# Fitting a minibinder to RsmD

A phenylalanine on one helix of RsmD, the bacterial 16S rRNA (guanine(966)-N(2))-methyltransferase, marks the site where a 73-residue minibinder is modelled to sit. All structures and binding outcomes here come from computation, not measurement.

Target: MRIISGESRGRKISHDRSGDLRPTSARVREAVFDIIQPYIEGARFLDLFAGTGAVGIEAASRGADNVTFVEISGRRADKLKKVADSFGMKDKVRIIKGEAVAFLRSHDESVYDIIFADPPYKYRYINELVEIIYNKGILRRGGILIIEHDARKKLTDVTGDLIMEKAYRYGDSTITKYRRMDE

Starting design: QLEEPTEEERQAWMSMTMELMEEFPKMSPEERQAKVEAKIDEKLFKIFQAMLAKQGKEVKSLSDIVAWIEDLL

Co-folded model of the target and the binder:
């Protein structure tokens, strides 16, 4: 028997089945796009821990004006370029081979409308990322920062003008939304 | 002659491709074939066929889609 917390009491004993069989990553990605959909058309999007690039590619397909991917693995970055080319997105994507903090610290001009960060499981410096994003002015005013992280990780509510608006729990993951306040 | 996919159909193709790319590394060859058979119906197959034809690639079966995804890994 599978134990599901909260109000997952949609199951009856006679129907002891879950209705959503999708992988957790697909459910989390759907949730991310439910949150950011109002902001994505024409947006300058940063996928700070790109991985396969699934989130940044979907942002581009949903109308983001351009997407920057930061990926530490040169092999994954090269494959992401191949994927973007296969999708006809060459003119919309920029792929940076590098470490996320180094990218943020070297950054001195671009202003993003949406920043997405899905750091690796053991990543310990999420609050430092938020501070750097604030200090470098990399997120435009009114822009949003979305962080997918371990549900047990506690993020700072306020970092300068970056304010945590909401956190959404999906199993062992949490999606945290920051907004950079207007003036 | 292949019909031009709609914007929604292009988005479905890209979304399915990315999902399969994330899942395939965790799967055996047999599991990959089964996943594609379960996820790609006739409508989505024709969309893959049309989109890959634009790249000069002929898709005759679901196995051709598996091979294309594997090449992206």
């Amino acid at each position: 028997m599978r134990i599901i917390s909260g109000e997952s009491r949609g199951r009856k004993i006679s129907h002891d089945r879950s209705g959503d069989l999708r992988p957790t990553s697909a459910r989390v990605r759907e949730a991310v796009f439910d949150i950011i959909q109002p902001y994505i058309e024409g947006a300058r999007f940063l996928d700070l821990f790109a991985g396969t690039g699934a989130v940044g590619i979907e942002a581009a397909s949903r109308g983001a004006d351009n997407v920057t991917f930061v990926e530490i693995s040169g092999r994954r970055a090269d494959k992401l370029k191949k994927v973007a080319d296969s999708f006809g997105m060459k003119d919309k994507v920029r792929i940076i081979k590098g470490e996320a903090v180094a990218f943020l610290r070297s950054h001195d001009e671009s202003v993003y409308d949406i920043i997405f960060a899905d750091p690796p499981y053991k990543y310990r410096y999420i609050n430092e990322l938020v501070e750097i994003i604030y200090n470098k002015g990399i997120l435009r005013r009114g822009g949003i920062l979305i962080i997918e992280h371990d549900a047990r990780k506690k993020l700072t509510d306020v970092t300068g003008d970056l304010i945590m608006e909401k956190a959404y729990r999906y199993g062992d993951s949490t999606i945290t939304k920051y907004r950079r306040m207007d003036e | 002659q292949l019909e031009e996919p709609t914007e929604e159909e292009r988005q479905a193709w890209m979304s399915m491709t990315m999902e399969l790319m994330e899942e395939f590394p965790k799967m055996s060859p047999e599991e990959r074939q089964a996943k594609v058979e379960a996820k790609i119906d006739e409508k989505l197959f024709k969309i893959f066929q049309a989109m890959l034809a634009k790249q000069g690639k002929e898709v005759k079966s679901l196995s051709d889609i598996v091979a294309w995804i594997e090449d992206l890994l």

That phenylalanine is target F87. The binder's helix 1 lays W13, M14, T17 and M18 against it, while helix 4 and the tail meet target K79, K82 and V83. Each step mutates the working design, the best one so far, and is judged against it.

## Step 1: Positions 18, 19 and 23

Helix 1 takes M to L at position 18, E to P at 19 and E to I at 23. M18 rests against target T52, A54, I57, V83 and F87; both glutamates only graze the target. In a word, the prediction is worse, and by far. The pose shifts, L18 keeps only I57 and F87, and binder E22 loses T52. Leucine's shorter reach and proline's disruption of the helix may both contribute.

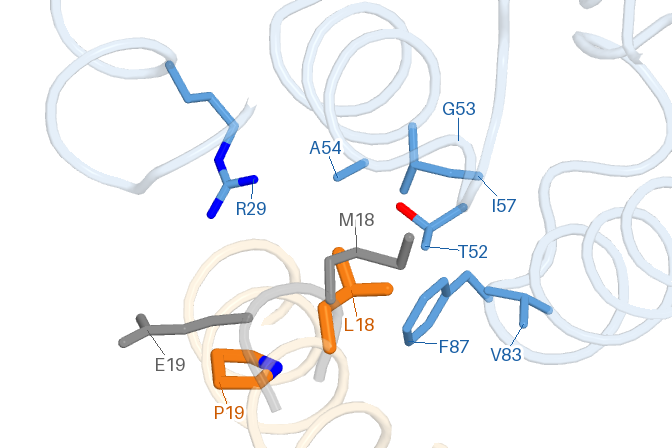
M to L at 18 and E to P at 19, with old side chains gray, new ones orange and target residues, including T52, I57 and F87, blue. Throughout, dashed lines are the polar contacts of just the one model drawn; a bond that most other predictions lack is treated as absent in the text.

## Step 2: Positions 17, 23 and 68

The mutations are T to E at position 17, E to D at 23 and W to R at 68. T17 touches target F87, E23 grazes target P23, and W68 in helix 4 brushes target S86 and F87. The set is predicted to destabilize the complex severely. No reliable pose emerges, so contacts cannot explain this, though charges beside an aromatic ring may be costly to bury.

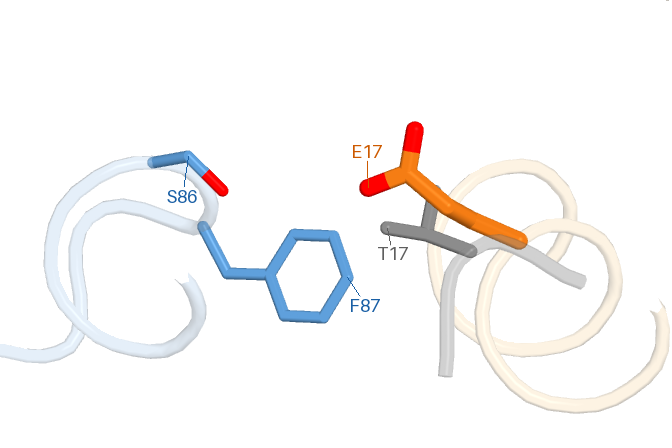
T to E at 17, with target S86 and F87.

## Step 3: Positions 14 and 72

Next come M to I at position 14 and L to F at 72. M14 meets target S61, F87 and M89; L72 in helix 4 meets target K82 and V83. The computed binding call is improved, and both mutations enter the working design. I14 keeps the same partners, while F72 adds target S86. The ring may cover more surface, and isoleucine may lose less freedom on binding, but neither is tested alone.

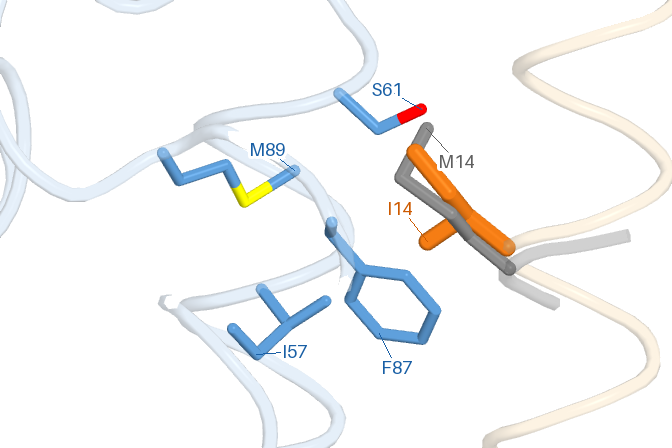
M to I at 14, with target I57, S61, F87 and M89.

## Step 4: Positions 17, 18 and 72

This step tries T to Y at position 17, M to I at 18 and F to S at 72. On the target, T17 touches F87, M18 spans A54, I57, V83 and F87, and F72 covers K82, V83 and S86. With these introduced, binding is expected to weaken greatly. The pose moves: Y17 reaches V83 and F87, I18 ends up against target R29 and E58, S72 makes little contact, and binder E22 loses target T52. Lost hydrophobic burial is a likely cause.

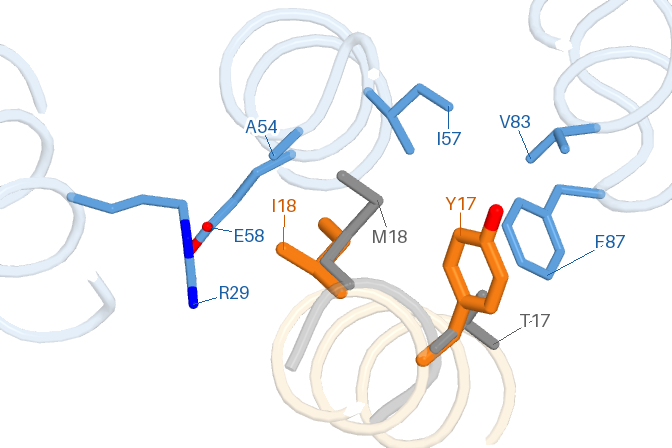
M to I at 18 and T to Y at 17, with target R29, E58 and F87 and the old binder laid onto the new pose.

## Step 5: Positions 14 and 22

The binder takes I to L at position 14 and E to Q at 22. I14 contacts target S61, F87 and M89; E22 forms a salt bridge with target R29 and a hydrogen bond with target T52. Compared with the working design, the pair produces far looser predicted binding. L14 trades M89 for target I57 and E58, and Q22 makes neither bond. Removing the charge probably loosens a polar anchor.

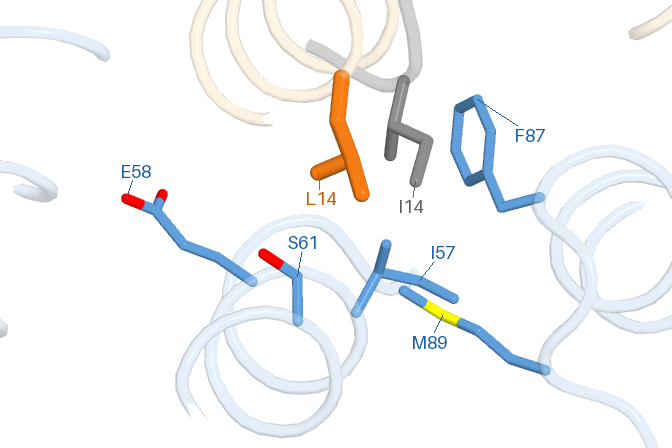
I to L at 14, with target I57, E58, S61 and F87.

## Step 6: Positions 14 and 73

I to L at position 14 now accompanies L to Y at 73. I14 sits against target S61, F87 and M89, and the backbone of terminal L73 hydrogen-bonds to target R75 and K79. The predicted call: far worse. L14 touches target I57 and F87, Y73 loses the backbone bonds, and binder D71 releases target K82. Poorer fit at 14 and a dislodged tail are both plausible.

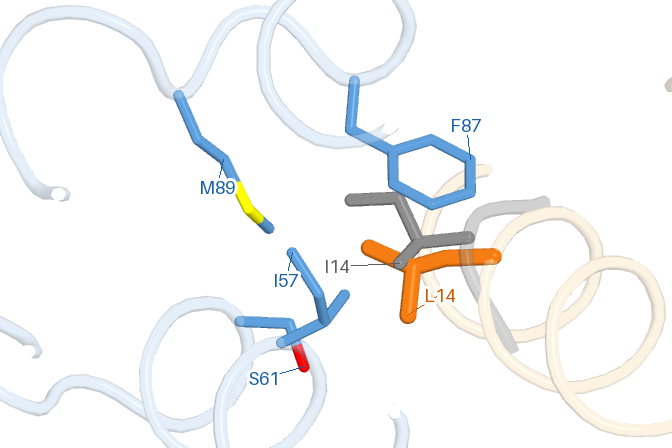
I to L at 14, with target I57, S61, F87 and M89.

## Step 7: Positions 10, 11 and 73

Here we have R to F at position 10, Q to K at 11 and L to R at 73. Early in helix 1, R10 and Q11 hydrogen-bond to the target backbone at F87 and S61 respectively; L73 holds target R75 and K79. Summed up briefly, the prediction is much worse. All those bonds vanish, though K11 still touches S61. Phenylalanine's side chain cannot replace arginine's hydrogen bond, and K79 may repel R73.

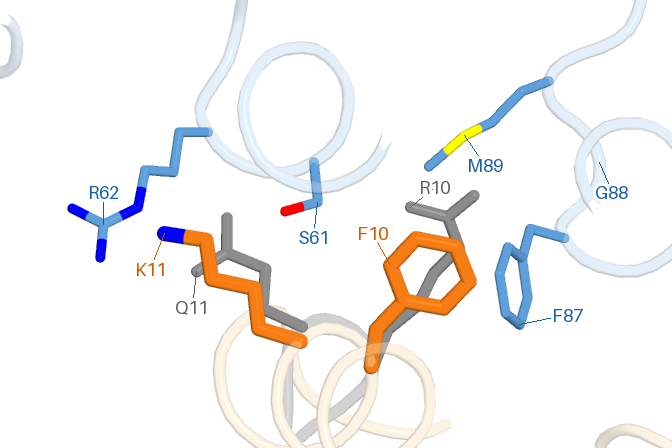
Q to K at 11 and R to F at 10, with target S61, R62 and F87.

## Step 8: Positions 14 and 73

The mutations are I to F at position 14, which meets target S61, F87 and M89, and L to I at 73, which bonds to target R75 and K79. They strongly destabilize the modelled complex. F14 keeps its partners, but binder Q11 leaves S61 and I73 loses its bonds. The bulky ring may wedge helix 1 outward, while branching near the backbone may redirect the tail.

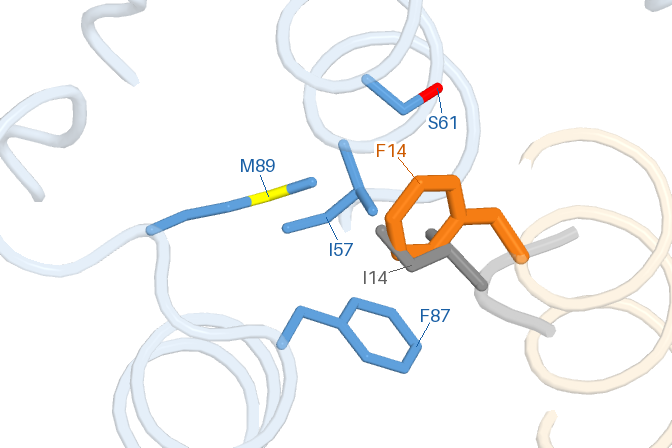
I to F at 14, with target S61, F87 and M89.

## Step 9: Positions 10 and 11

R to N at position 10 and Q to S at 11 replace the residues bonded to the target backbone at F87 and S61. The computed binding call is weakened. N10 has no lasting contact, and S11 only skims target S61 and R62. Both remain polar but seem too short to bridge the gap.

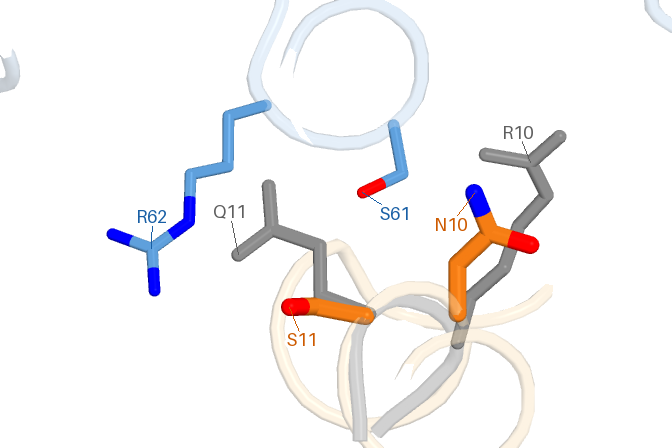
Q to S at 11 and R to N at 10, with target S61 and R62 and the old binder laid onto the new pose.

## Step 10: Positions 18, 19 and 72

This step combines M to F at position 18, E to Q at 19 and F to L at 72. On the target, M18 spans A54, I57, V83 and F87, E19 grazes R29, and F72 covers K82, V83 and S86. If these go in, binding is predicted to weaken sharply. F18 adds target T52 and G53, yet the pose shifts, binder Q11 and I14 leave target S61, Q19 sits free and L72 touches only lightly. A rigid ring at 18 may gain local contact at the expense of overall fit.

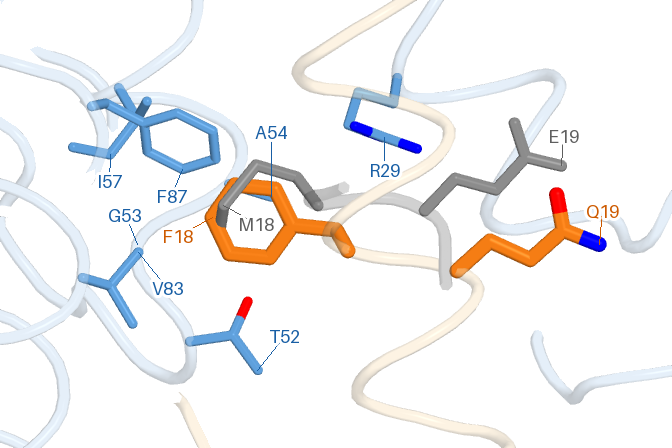
M to F at 18 and E to Q at 19, with target R29, T52, G53 and F87.

## Step 11: Positions 15, 21 and 71

Next are S to R at position 15, M to I at 21 and D to S at 71. In helix 1, S15 hydrogen-bonds to target E58 and M21 touches target V83; in helix 4, D71 holds target K82 by a salt bridge and a backbone hydrogen bond. The trio produces tighter predicted binding and joins the working design. R15 forms a salt bridge with E58, I21 keeps V83, and S71 retains just the backbone bond. The new ion pair may outweigh both the lost one and R15's closeness to positively charged target R62, though no mutation is isolated.

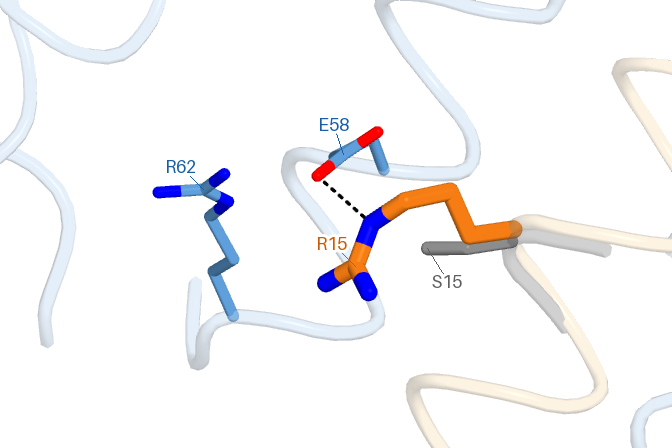
S to R at 15, with target E58 and R62.

## Step 12: Positions 2, 35 and 42

L to Y at position 2, K to R at 35 and E to P at 42 alter the opening loop, helix 2 and helix 3, at spots without lasting target contact. The predicted call: no real difference, so the working design stands. The new residues also stay clear of the target, which probably explains the tolerance.

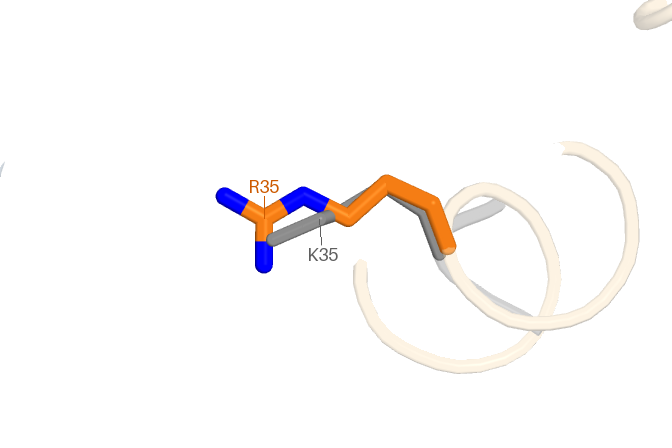
K to R at 35, with no target residue near enough to draw.

## Step 13: Positions 13, 14 and 22

Helix 1 takes W to V at position 13, I to M at 14 and E to Q at 22. On the target, W13 touches F87, I14 touches S61 and F87, and E22 holds R29 and T52. In a word, the prediction is worse. V13 loses contact, M14 meets F87 and target M89, and Q22 makes only a hydrogen bond to R29. Binder R10 and M18 leave F87, and binder I21 leaves target V83. A new salt bridge from binder E19 to R29 and extra bonds near the tail apparently cannot repay these losses.

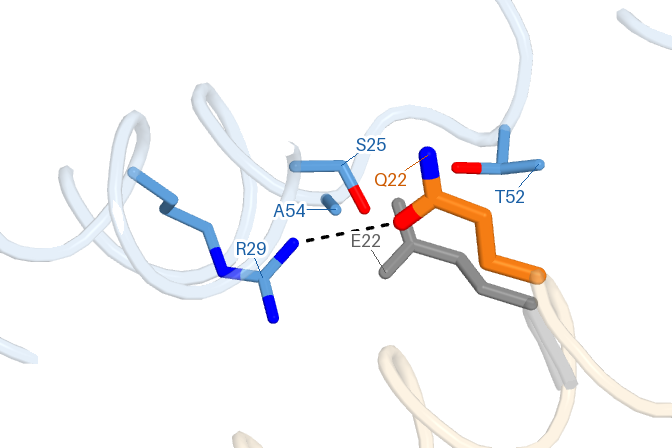
E to Q at 22, with target S25, R29, T52 and A54.

## Step 14: Positions 35 and 57

K to R at position 35 returns with K to L at 57, in a binder loop; neither lysine steadily contacts the target. The pair leaves the complex's predicted stability essentially unchanged and is not kept. Neither replacement engages the target, so presumably little changes at the interface.

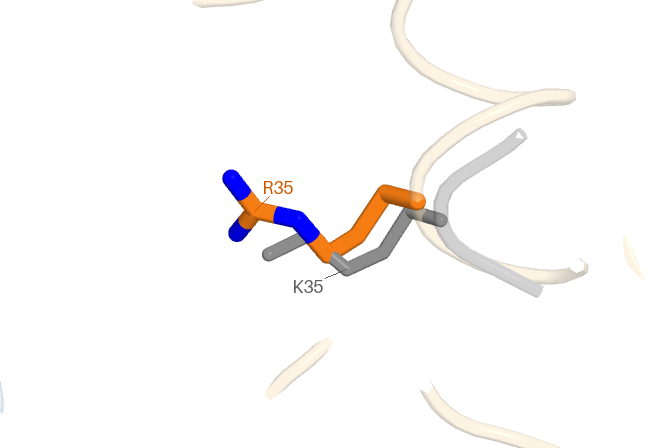
K to R at 35, with no target residue within drawing range.

## Step 15: Positions 47 and 68

The mutations are I to V at position 47, off the interface in helix 3, and W to Y at 68, which brushes target S86 and F87. With these introduced, binding is expected to stay about the same, and the working design stands. Y68 and binder Q55 each gain a hydrogen bond to S86, perhaps merely replacing bonds to water.

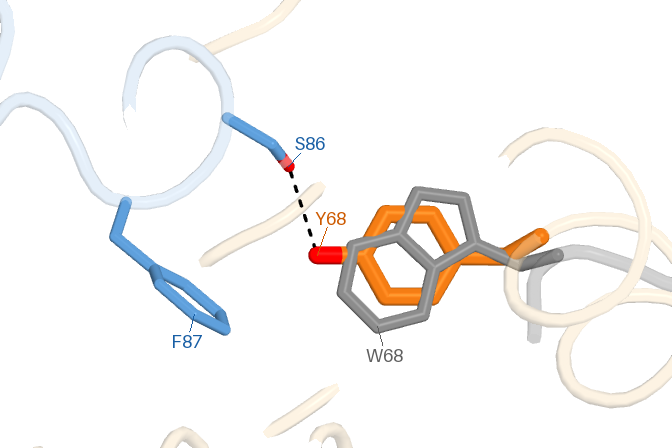
W to Y at 68, with target S86 and F87.

## Step 16: Positions 72 and 73

The binder takes F to Y at position 72 and L to F at 73. F72 covers target K82, V83 and S86, and L73's backbone bonds to target K79. Against the working design, this produces looser predicted binding. Y72 keeps K82 and V83 and hydrogen-bonds to S86, and F73 keeps K79. However, binder S71 releases K82, and binder Q11 and I14 no longer nestle against target S61. The added bulk may disturb how the binder sits.

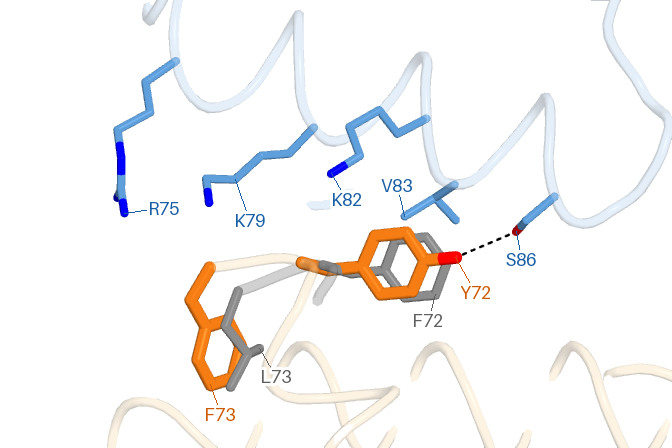
F to Y at 72 and L to F at 73, with target K79, K82, V83 and S86.

## What RsmD wants from a binder

The best design carries the mutations of steps 3 and 11 (I14, R15, I21, S71 and F72) and is predicted to bind far better than the start.

Final design: QLEEPTEEERQAWIRMTMELIEEFPKMSPEERQAKVEAKIDEKLFKIFQAMLAKQGKEVKSLSDIVAWIESFL

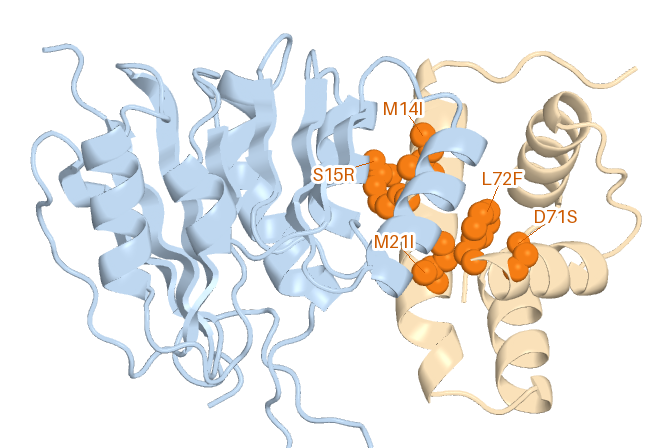
The whole final complex, with the target pale blue, the binder pale orange and side chains that differ from the start as orange spheres.

Because mutations always come in groups, preferences at single positions are inferences. The predictions favor a largely hydrophobic face on helix 1: W13, I14 and T17 around target F87, flexible M18 stretching from there to target T52, and I21 on target V83. Around it they favor long hydrogen-bond donors at binder positions 10 and 11, a positive charge at 15 for target E58, and a negative charge at 22 for target R29. At the binder's far end, they favor phenylalanine at 72 and leucine at 73, with the backbone at 71 and 73 bonded to target K82 and K79.

The predictions disfavor designs with leucine or phenylalanine at 14, branched or aromatic replacements at 18, short side chains at 10 and 11, glutamine at 22, proline within helix 1, or charges at 17 and 68. The changes tried away from the interface offer no predicted gain.